Mutating a minibinder against a pentapeptide repeat protein

The binder covers the C-terminal end of a pentapeptide repeat-containing protein from Nostoc sp., a surface formed by an exposed strand and the loops on either side of it. All structures and binding outcomes here come from computation, and none has been measured.

Target sequence: MKVKRQRITVEELLSRYAAGERDFTCIAIYESRKGLLRGVDLSGINLEDSSLSVDFSGAILREANFRYTVWGKCSWEKADFSSSDFTGINNGVECVFVRCNFSNTNWE

Starting binder sequence: EVIIEEMKITKSKIIATIEKNGKSATVEADITNKILSKIIKKIVEALEKGDFEPLAKDKSFTVIEN

Computed backbone of the complex, before any changes:
């Protein structure tokens, strides 16, 4: 049996991150509001195996673990993904990235 | 610094506008039944090196220099 991803809100993510939590593996975020993460620093977050339908526009996600993530429809502008790991990402149907930083990223 | 000006991913294609060292190109690849991360890796590597010729020689890509 597959383990279901735990659905959380953006508000829960931000509260737990602010409290020092970094392990957000195997979660699901379904968020249609835009711009909620602009200027927000989520660097070092571990999102491995997570399903992400959320606007990361303007977010700072340096050294983040995006391994084996599934991306919902996305339109992300100016997110900083530098030094992050995108190994094994699944097909993110109908995604658009505008001026996102992919410096030193891993895509094995 | 590797910043992709625009990258659009559909069910069948990836289309990216990339620029480095005054050179600009639009690259397109068919991703039907392919591993997306491997296609993106090639684009990121070309942009990091400032050398778009490996993409132009790759049969998976169509490259239009601007």
């Amino acid at each position: 049996m597959k383990v279901k991803r735990q659905r959380i809100t953006v508000e829960e993510l931000l509260s737990r991150y602010a409290a020092g939590e970094r392990d957000f593996t195997c979660i699901a975020i379904y968020e249609s509001r835009k711009g909620l993460l602009r200027g927000v620093d989520l660097s070092g977050i571990n999102l491995e195996d997570s399903s992400l339908s959320v606007d990361f526009s303007g977010a700072i996600l340096r050294e983040a673990n995006f391994r084996y993530t599934v991306w919902g429809k996305c339109s992300w502008e100016k997110a900083d993904f530098s030094s992050s790991d995108f190994t094994g990402i699944n097909n993110g149907v109908e995604c658009v990235f505008v001026r996102c930083n992919f410096s030193n990223t891993n895509w094995e | 610094e590797v910043i992709i000006e625009e990258m659009k991913i559909t069910k069948s294609k990836i289309i990216a506008t990339i620029e480095k060292n005054g050179k600009s190109a639009t690259v397109e690849a068919d991703i039907t039944n392919k591993i997306l991360s491997k296609i993106i890796k090639k684009i990121v590597e070309a942009l990091e090196k400032g050398d778009f010729e490996p993409l132009a020689k790759d049969k998976s890509f169509t490259v239009i220099e601007n």

The binder has 66 residues. Every residue named below with a higher number belongs to the target, and the rest belong to the binder. At the outset, the binder's first strand pairs with the target backbone from Glu94 to Phe102, while its helix lies against Ile89, Asn91, Trp107 and Glu108. Each mutant is made from, and compared with, the best design so far.

1. Lys11Pro leaves predicted binding essentially unchanged. In the loop after the binder's first strand, lysine only grazes the target's Asn91, whereas proline rests against Val93. The ring suits this nonpolar neighbor, but the contact brings no clear gain, and the starting design is retained.

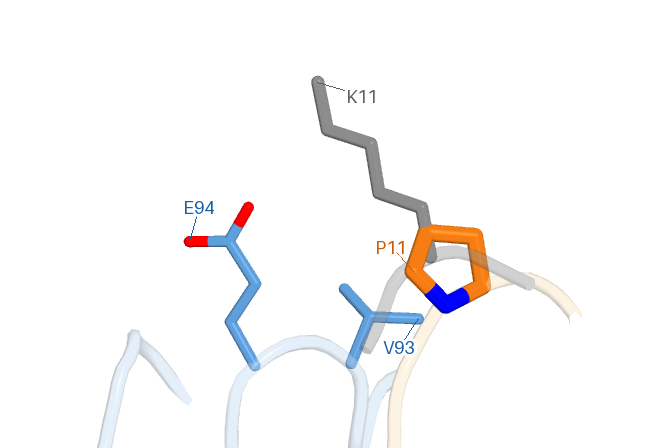
Lys11Pro is shown near the target's Val93 and Glu94, with the old side chain gray, the new one orange and target residues blue. In every panel, a dashed line is a polar contact in that particular model; some don't hold up in repeat predictions, and the text doesn't count them.

2. Glu1Gln + Ile4Val + Lys41Asn reduces predicted binding. Residue 1 remains at the fringe of the interface, and the smaller Val4 keeps its backbone hydrogen bonds and its contact with the target's Phe102. On the helix, Asn41 still meets Trp107 but cannot form lysine's salt bridge to Glu108. Ile9 also loses Phe97, although Ile3 and Val44 gain contacts. No single mutation can be blamed.

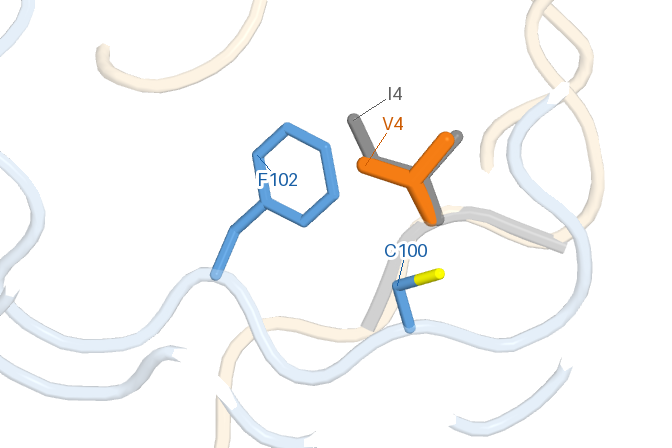
Ile4Val is shown beside the target's Cys100 and Phe102.

3. Leu47Ile is predicted to be tolerated, with no real gain, and is not kept. Neither side chain at this helix position makes lasting contact with the target. The salt bridge from Lys41 to Glu108 disappears without evident cost, suggesting that it is dispensable.

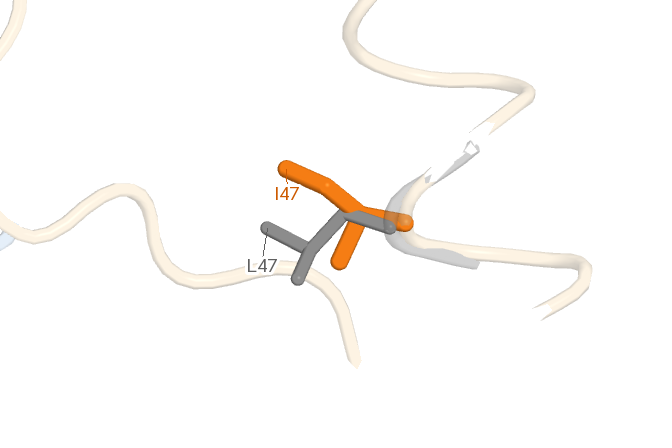
Leu47Ile is shown with no target residue near enough to draw.

4. With Glu5Phe, computed binding goes down sharply. In the first strand, glutamate lies along the target's Arg99 and forms a salt bridge with it. Phenylalanine preserves only the backbone hydrogen bonding, and Lys8 also loses contact with Val96. Strand pairing alone seems insufficient here, and the acidic side chain probably helps hold it in place.

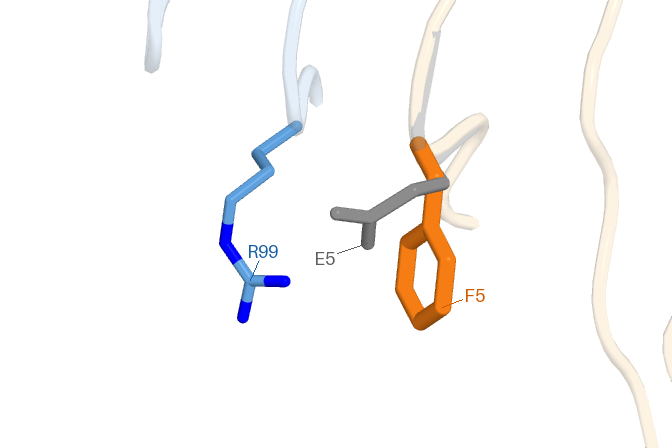
Glu5Phe is shown opposite the target's Arg99.

5. Glu1Leu + Met7Phe + Ile9Lys scores far below the best design so far in predicted binding. Residue 1 stays peripheral. Met7 contacts both Phe97 and Phe102 of the target, but Phe7 meets only Phe97. Lys9 gives up isoleucine's contact with Phe97 and hydrogen bonds to the backbone of Asn91 and Val93. Poorer coverage of the aromatic rings is a plausible cause, though the mutations are not separated.

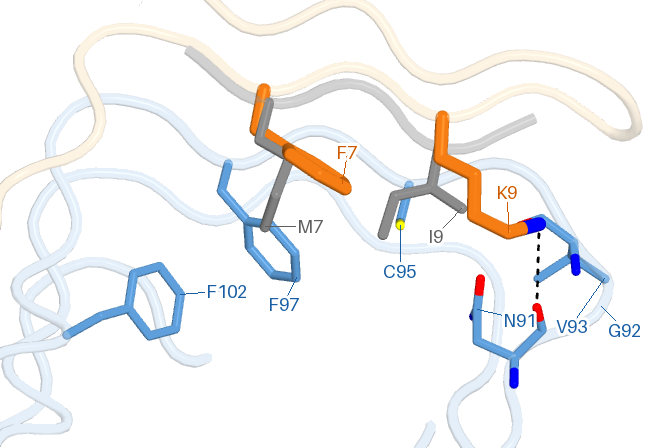
Ile9Lys and Met7Phe are shown with target residues including Asn91, Val93, Phe97 and Phe102.

6. Lys41Arg makes little difference to predicted binding. Arginine preserves the contact with the target's Trp107 and the salt bridge to Glu108, and lies more closely against that glutamate. The two long, basic side chains appear interchangeable, and lysine stays.

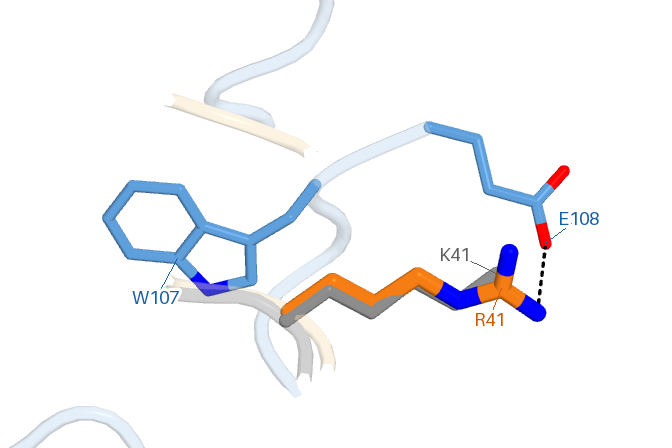
Lys41Arg is shown beside the target's Trp107 and Glu108.

7. Glu5Arg + Thr10Leu + Ile40Leu is predicted to be severely damaging. Arg5 keeps the backbone pairing with the target's Arg99 but loses the salt bridge and side-chain contact. Leu10 is as marginal to the interface as threonine was, Leu40 still meets Trp107, and Met7 loses Phe102. Given mutant 4, removal of the acid is the leading suspect.

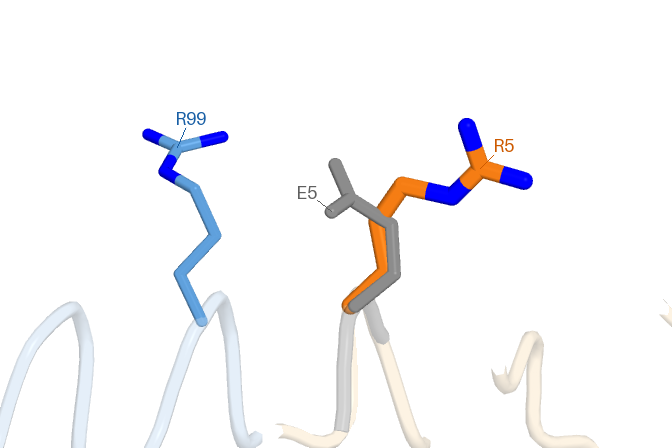
Glu5Arg is shown opposite the target's Arg99.

8. Val2Glu greatly reduces predicted binding. Near the binder's N-terminus, valine lies against the target's Phe102 and Ser103. Glutamate retains the backbone hydrogen bonds and adds a hydrogen bond to Ser103, but no longer covers Phe102. Farther away, Ile9 loses Phe97 and Lys41 loses its salt bridge. The new polar contact apparently cannot replace nonpolar packing against the ring.

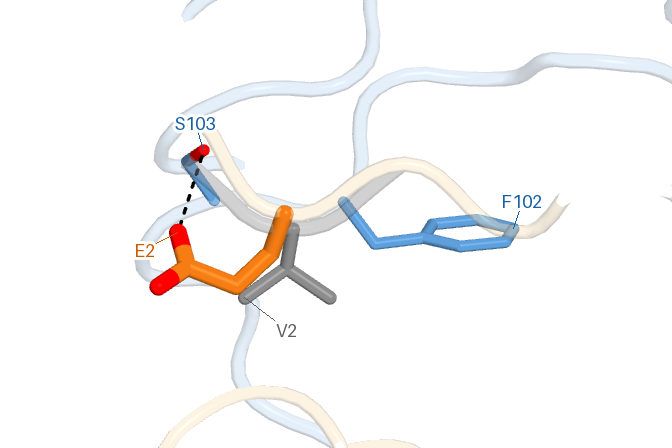
Val2Glu is shown next to the target's Phe102 and Ser103.

9. For Glu5Asp + Met7Tyr + Val44Tyr, computed binding falls steeply. The binder cannot be placed reliably, so its new contacts are unknown. Aspartate shortens the acid that reached the target's Arg99, while the tyrosines add bulk where Met7 met Phe97 and Phe102 and where Val44, on the helix, skimmed Phe102 and Trp107. Either lost reach or crowding could be responsible.

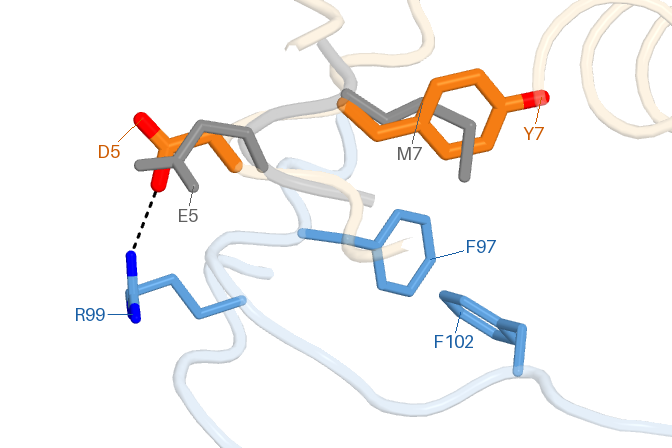
Met7Tyr and Glu5Asp are shown with the target's Phe97, Arg99 and Phe102.

10. Ile3Leu + Lys8Arg + Ile40Phe is predicted to be very damaging. In the strand, Leu3 keeps Arg99 but exchanges Asn101 for Cys100, and Arg8 has a looser hold on Val96 than lysine had. Phe40 extends beyond Trp107 to reach Ile89 and Phe97, while Met7 loses Phe102 and Ile9 loses Phe97. The large ring may displace the binder's own strand residues from the target, although its effect is not isolated.

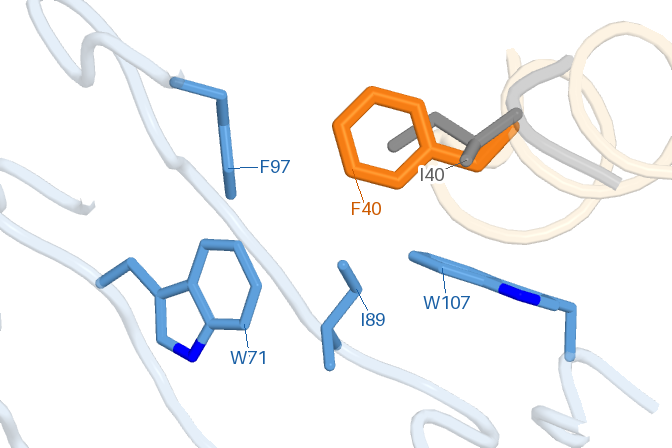
Ile40Phe is shown among the target's Trp71, Ile89, Phe97 and Trp107.

11. Glu5Lys + Ile9Tyr + Lys41Ser lowers computed binding by a wide margin. Lys5 replaces the salt bridge with a positive charge close to the target's Arg99. Tyr9 still contacts Phe97 but loses backbone pairing with Glu94, and the short Ser41 hardly reaches Trp107 or Glu108. Charge repulsion fits the earlier results at position 5, though all three mutations may contribute.

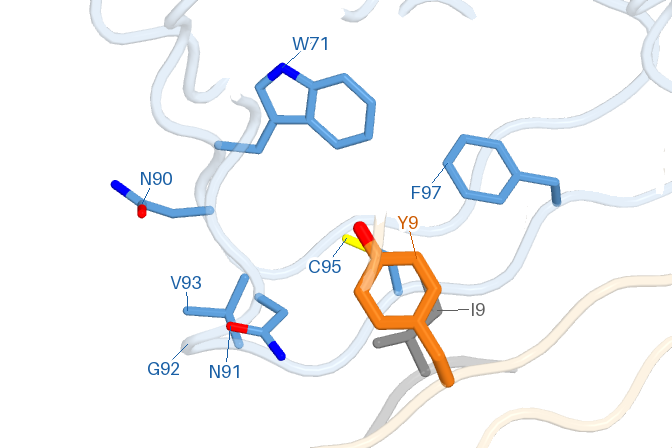
Ile9Tyr is shown with target residues including Asn91, Cys95 and Phe97.

12. Predicted binding is much reduced by Ile9Arg + Ser37Arg + Lys41Phe. No dependable model of the complex emerges. Arg9 introduces charge where isoleucine met the target's Phe97, Arg37 adds bulk where serine lightly brushed Ile89 and Trp107, and Phe41 removes the charge that paired with Glu108. Their separate effects cannot be determined.

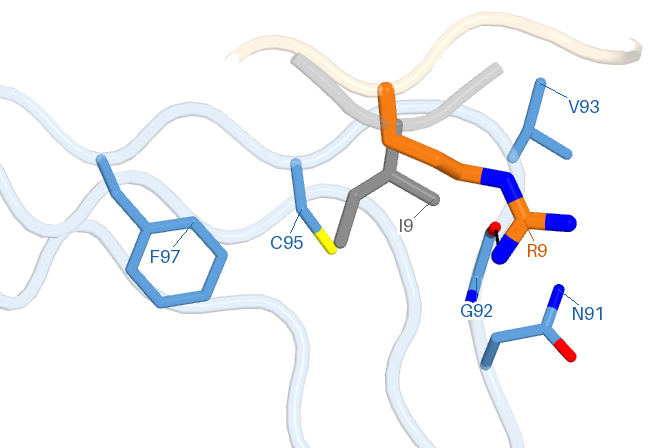
Ile9Arg is shown with target residues including Val93, Cys95 and Phe97.

13. Ile40Ser is predicted to be highly damaging. Isoleucine projects from the helix onto the target's Trp107, and with serine the binder's position becomes uncertain. A small polar side chain probably leaves a gap against the indole ring, and it may also weaken the binder's own core.

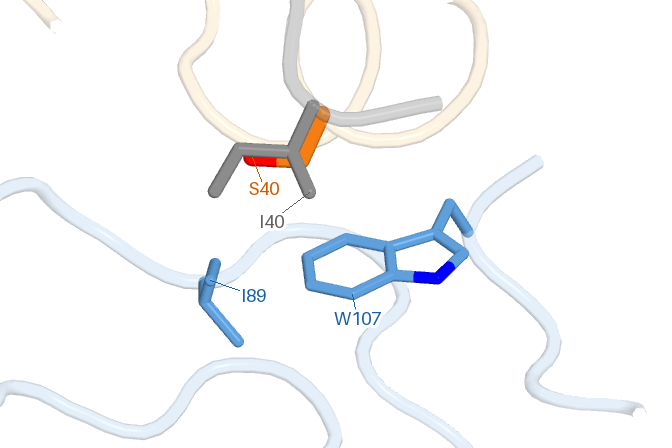
Ile40Ser is shown near the target's Ile89 and Trp107.

14. With Ser37Pro, predicted binding is improved. Serine, near the start of the helix, only skims the target, whereas proline sits against Trp107. Asn33 gains a hydrogen bond to Asn90, and Glu48 gains one to the backbone of Asn104, while Lys41 loses both Trp107 and Glu108. Proline often fits the first turn of a helix and packs well on aromatic rings, which may explain the gain. This mutant becomes the best design so far.

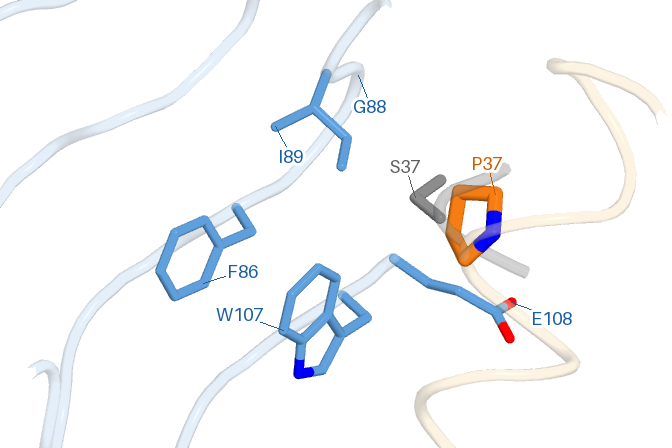
Ser37Pro is shown with target residues including Ile89, Trp107 and Glu108.

15. Glu6His + Lys11Pro + Gly50Ala, added to the Pro37 design, is predicted to be advantageous. His6 lies against the target's Val96, which glutamate scarcely reached, and Pro11 meets Gly92 and Val93. Ala50, like glycine, has no persistent target contact. Lys8 gains a salt bridge to Glu94, while Glu48 loses its hydrogen bond. Fuller contact along the strand may account for the gain, but Lys11Pro alone was neutral in mutant 1, and no one mutation can take the credit. All three are carried forward.

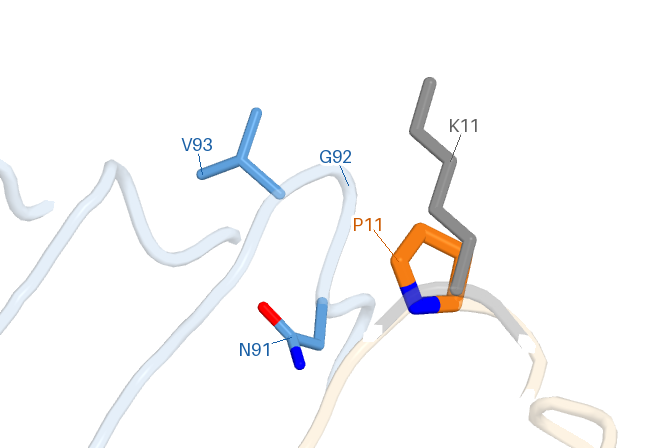
Lys11Pro is shown beside the target's Asn91, Gly92 and Val93.

16. Met7Phe scores below the best design so far in predicted binding and is discarded. Phenylalanine keeps the backbone pairing and contacts the target's Phe97 and Phe102, just as methionine does, while Pro11 loses Val93. The local contacts do not explain the decline, though flexible methionine may fit between the rings more easily.

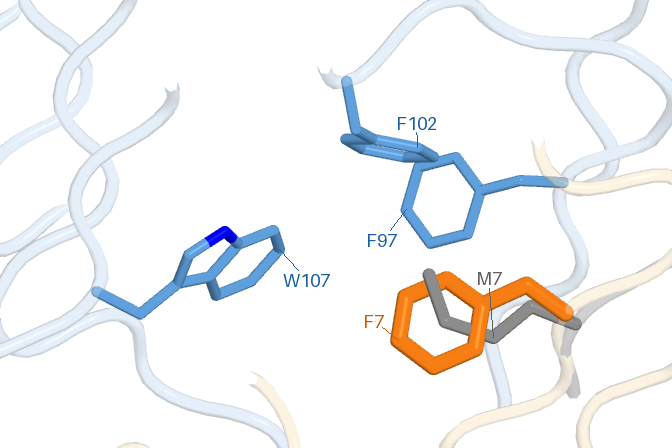
Met7Phe is shown among the target's Phe97, Phe102 and Trp107.

The best design overall is mutant 15, which carries Glu6His + Lys11Pro + Ser37Pro + Gly50Ala. Its interface is modelled with confidence, and its predicted binding exceeds that of the starting design.

Final binder sequence: EVIIEHMKITPSKIIATIEKNGKSATVEADITNKILPKIIKKIVEALEKADFEPLAKDKSFTVIEN

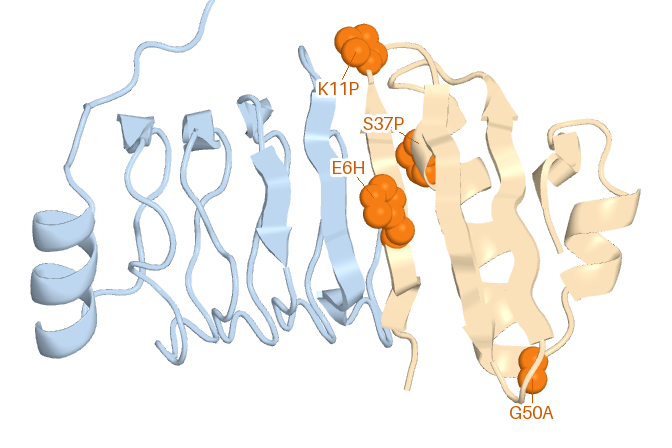
The final complex is shown with the target pale blue, the binder pale orange and the side chains that differ from the start as orange spheres.

For this target, the predictions favor a binder strand paired with the exposed backbone, with glutamate at position 5 facing Arg99. They favor aliphatic side chains over the target's aromatic rings: Val2 and Ile4 on Phe102, Met7 on Phe97 and Phe102, Ile9 on Phe97, and Ile40 with Pro37 on Trp107. His6 on Val96, Lys8 opposite Glu94 and Pro11 on Val93 are favored as a group. Position 41 accepts lysine or arginine, and its salt bridge to Glu108, present in the final model, appears optional.

The single mutations argue against giving up the acid at position 5, placing a charge at 2, putting phenylalanine at 7, or shrinking 40 to a small polar residue. Less certainly, the combined mutants warn against positive charge at 5 or 9 and a bulky ring at 40.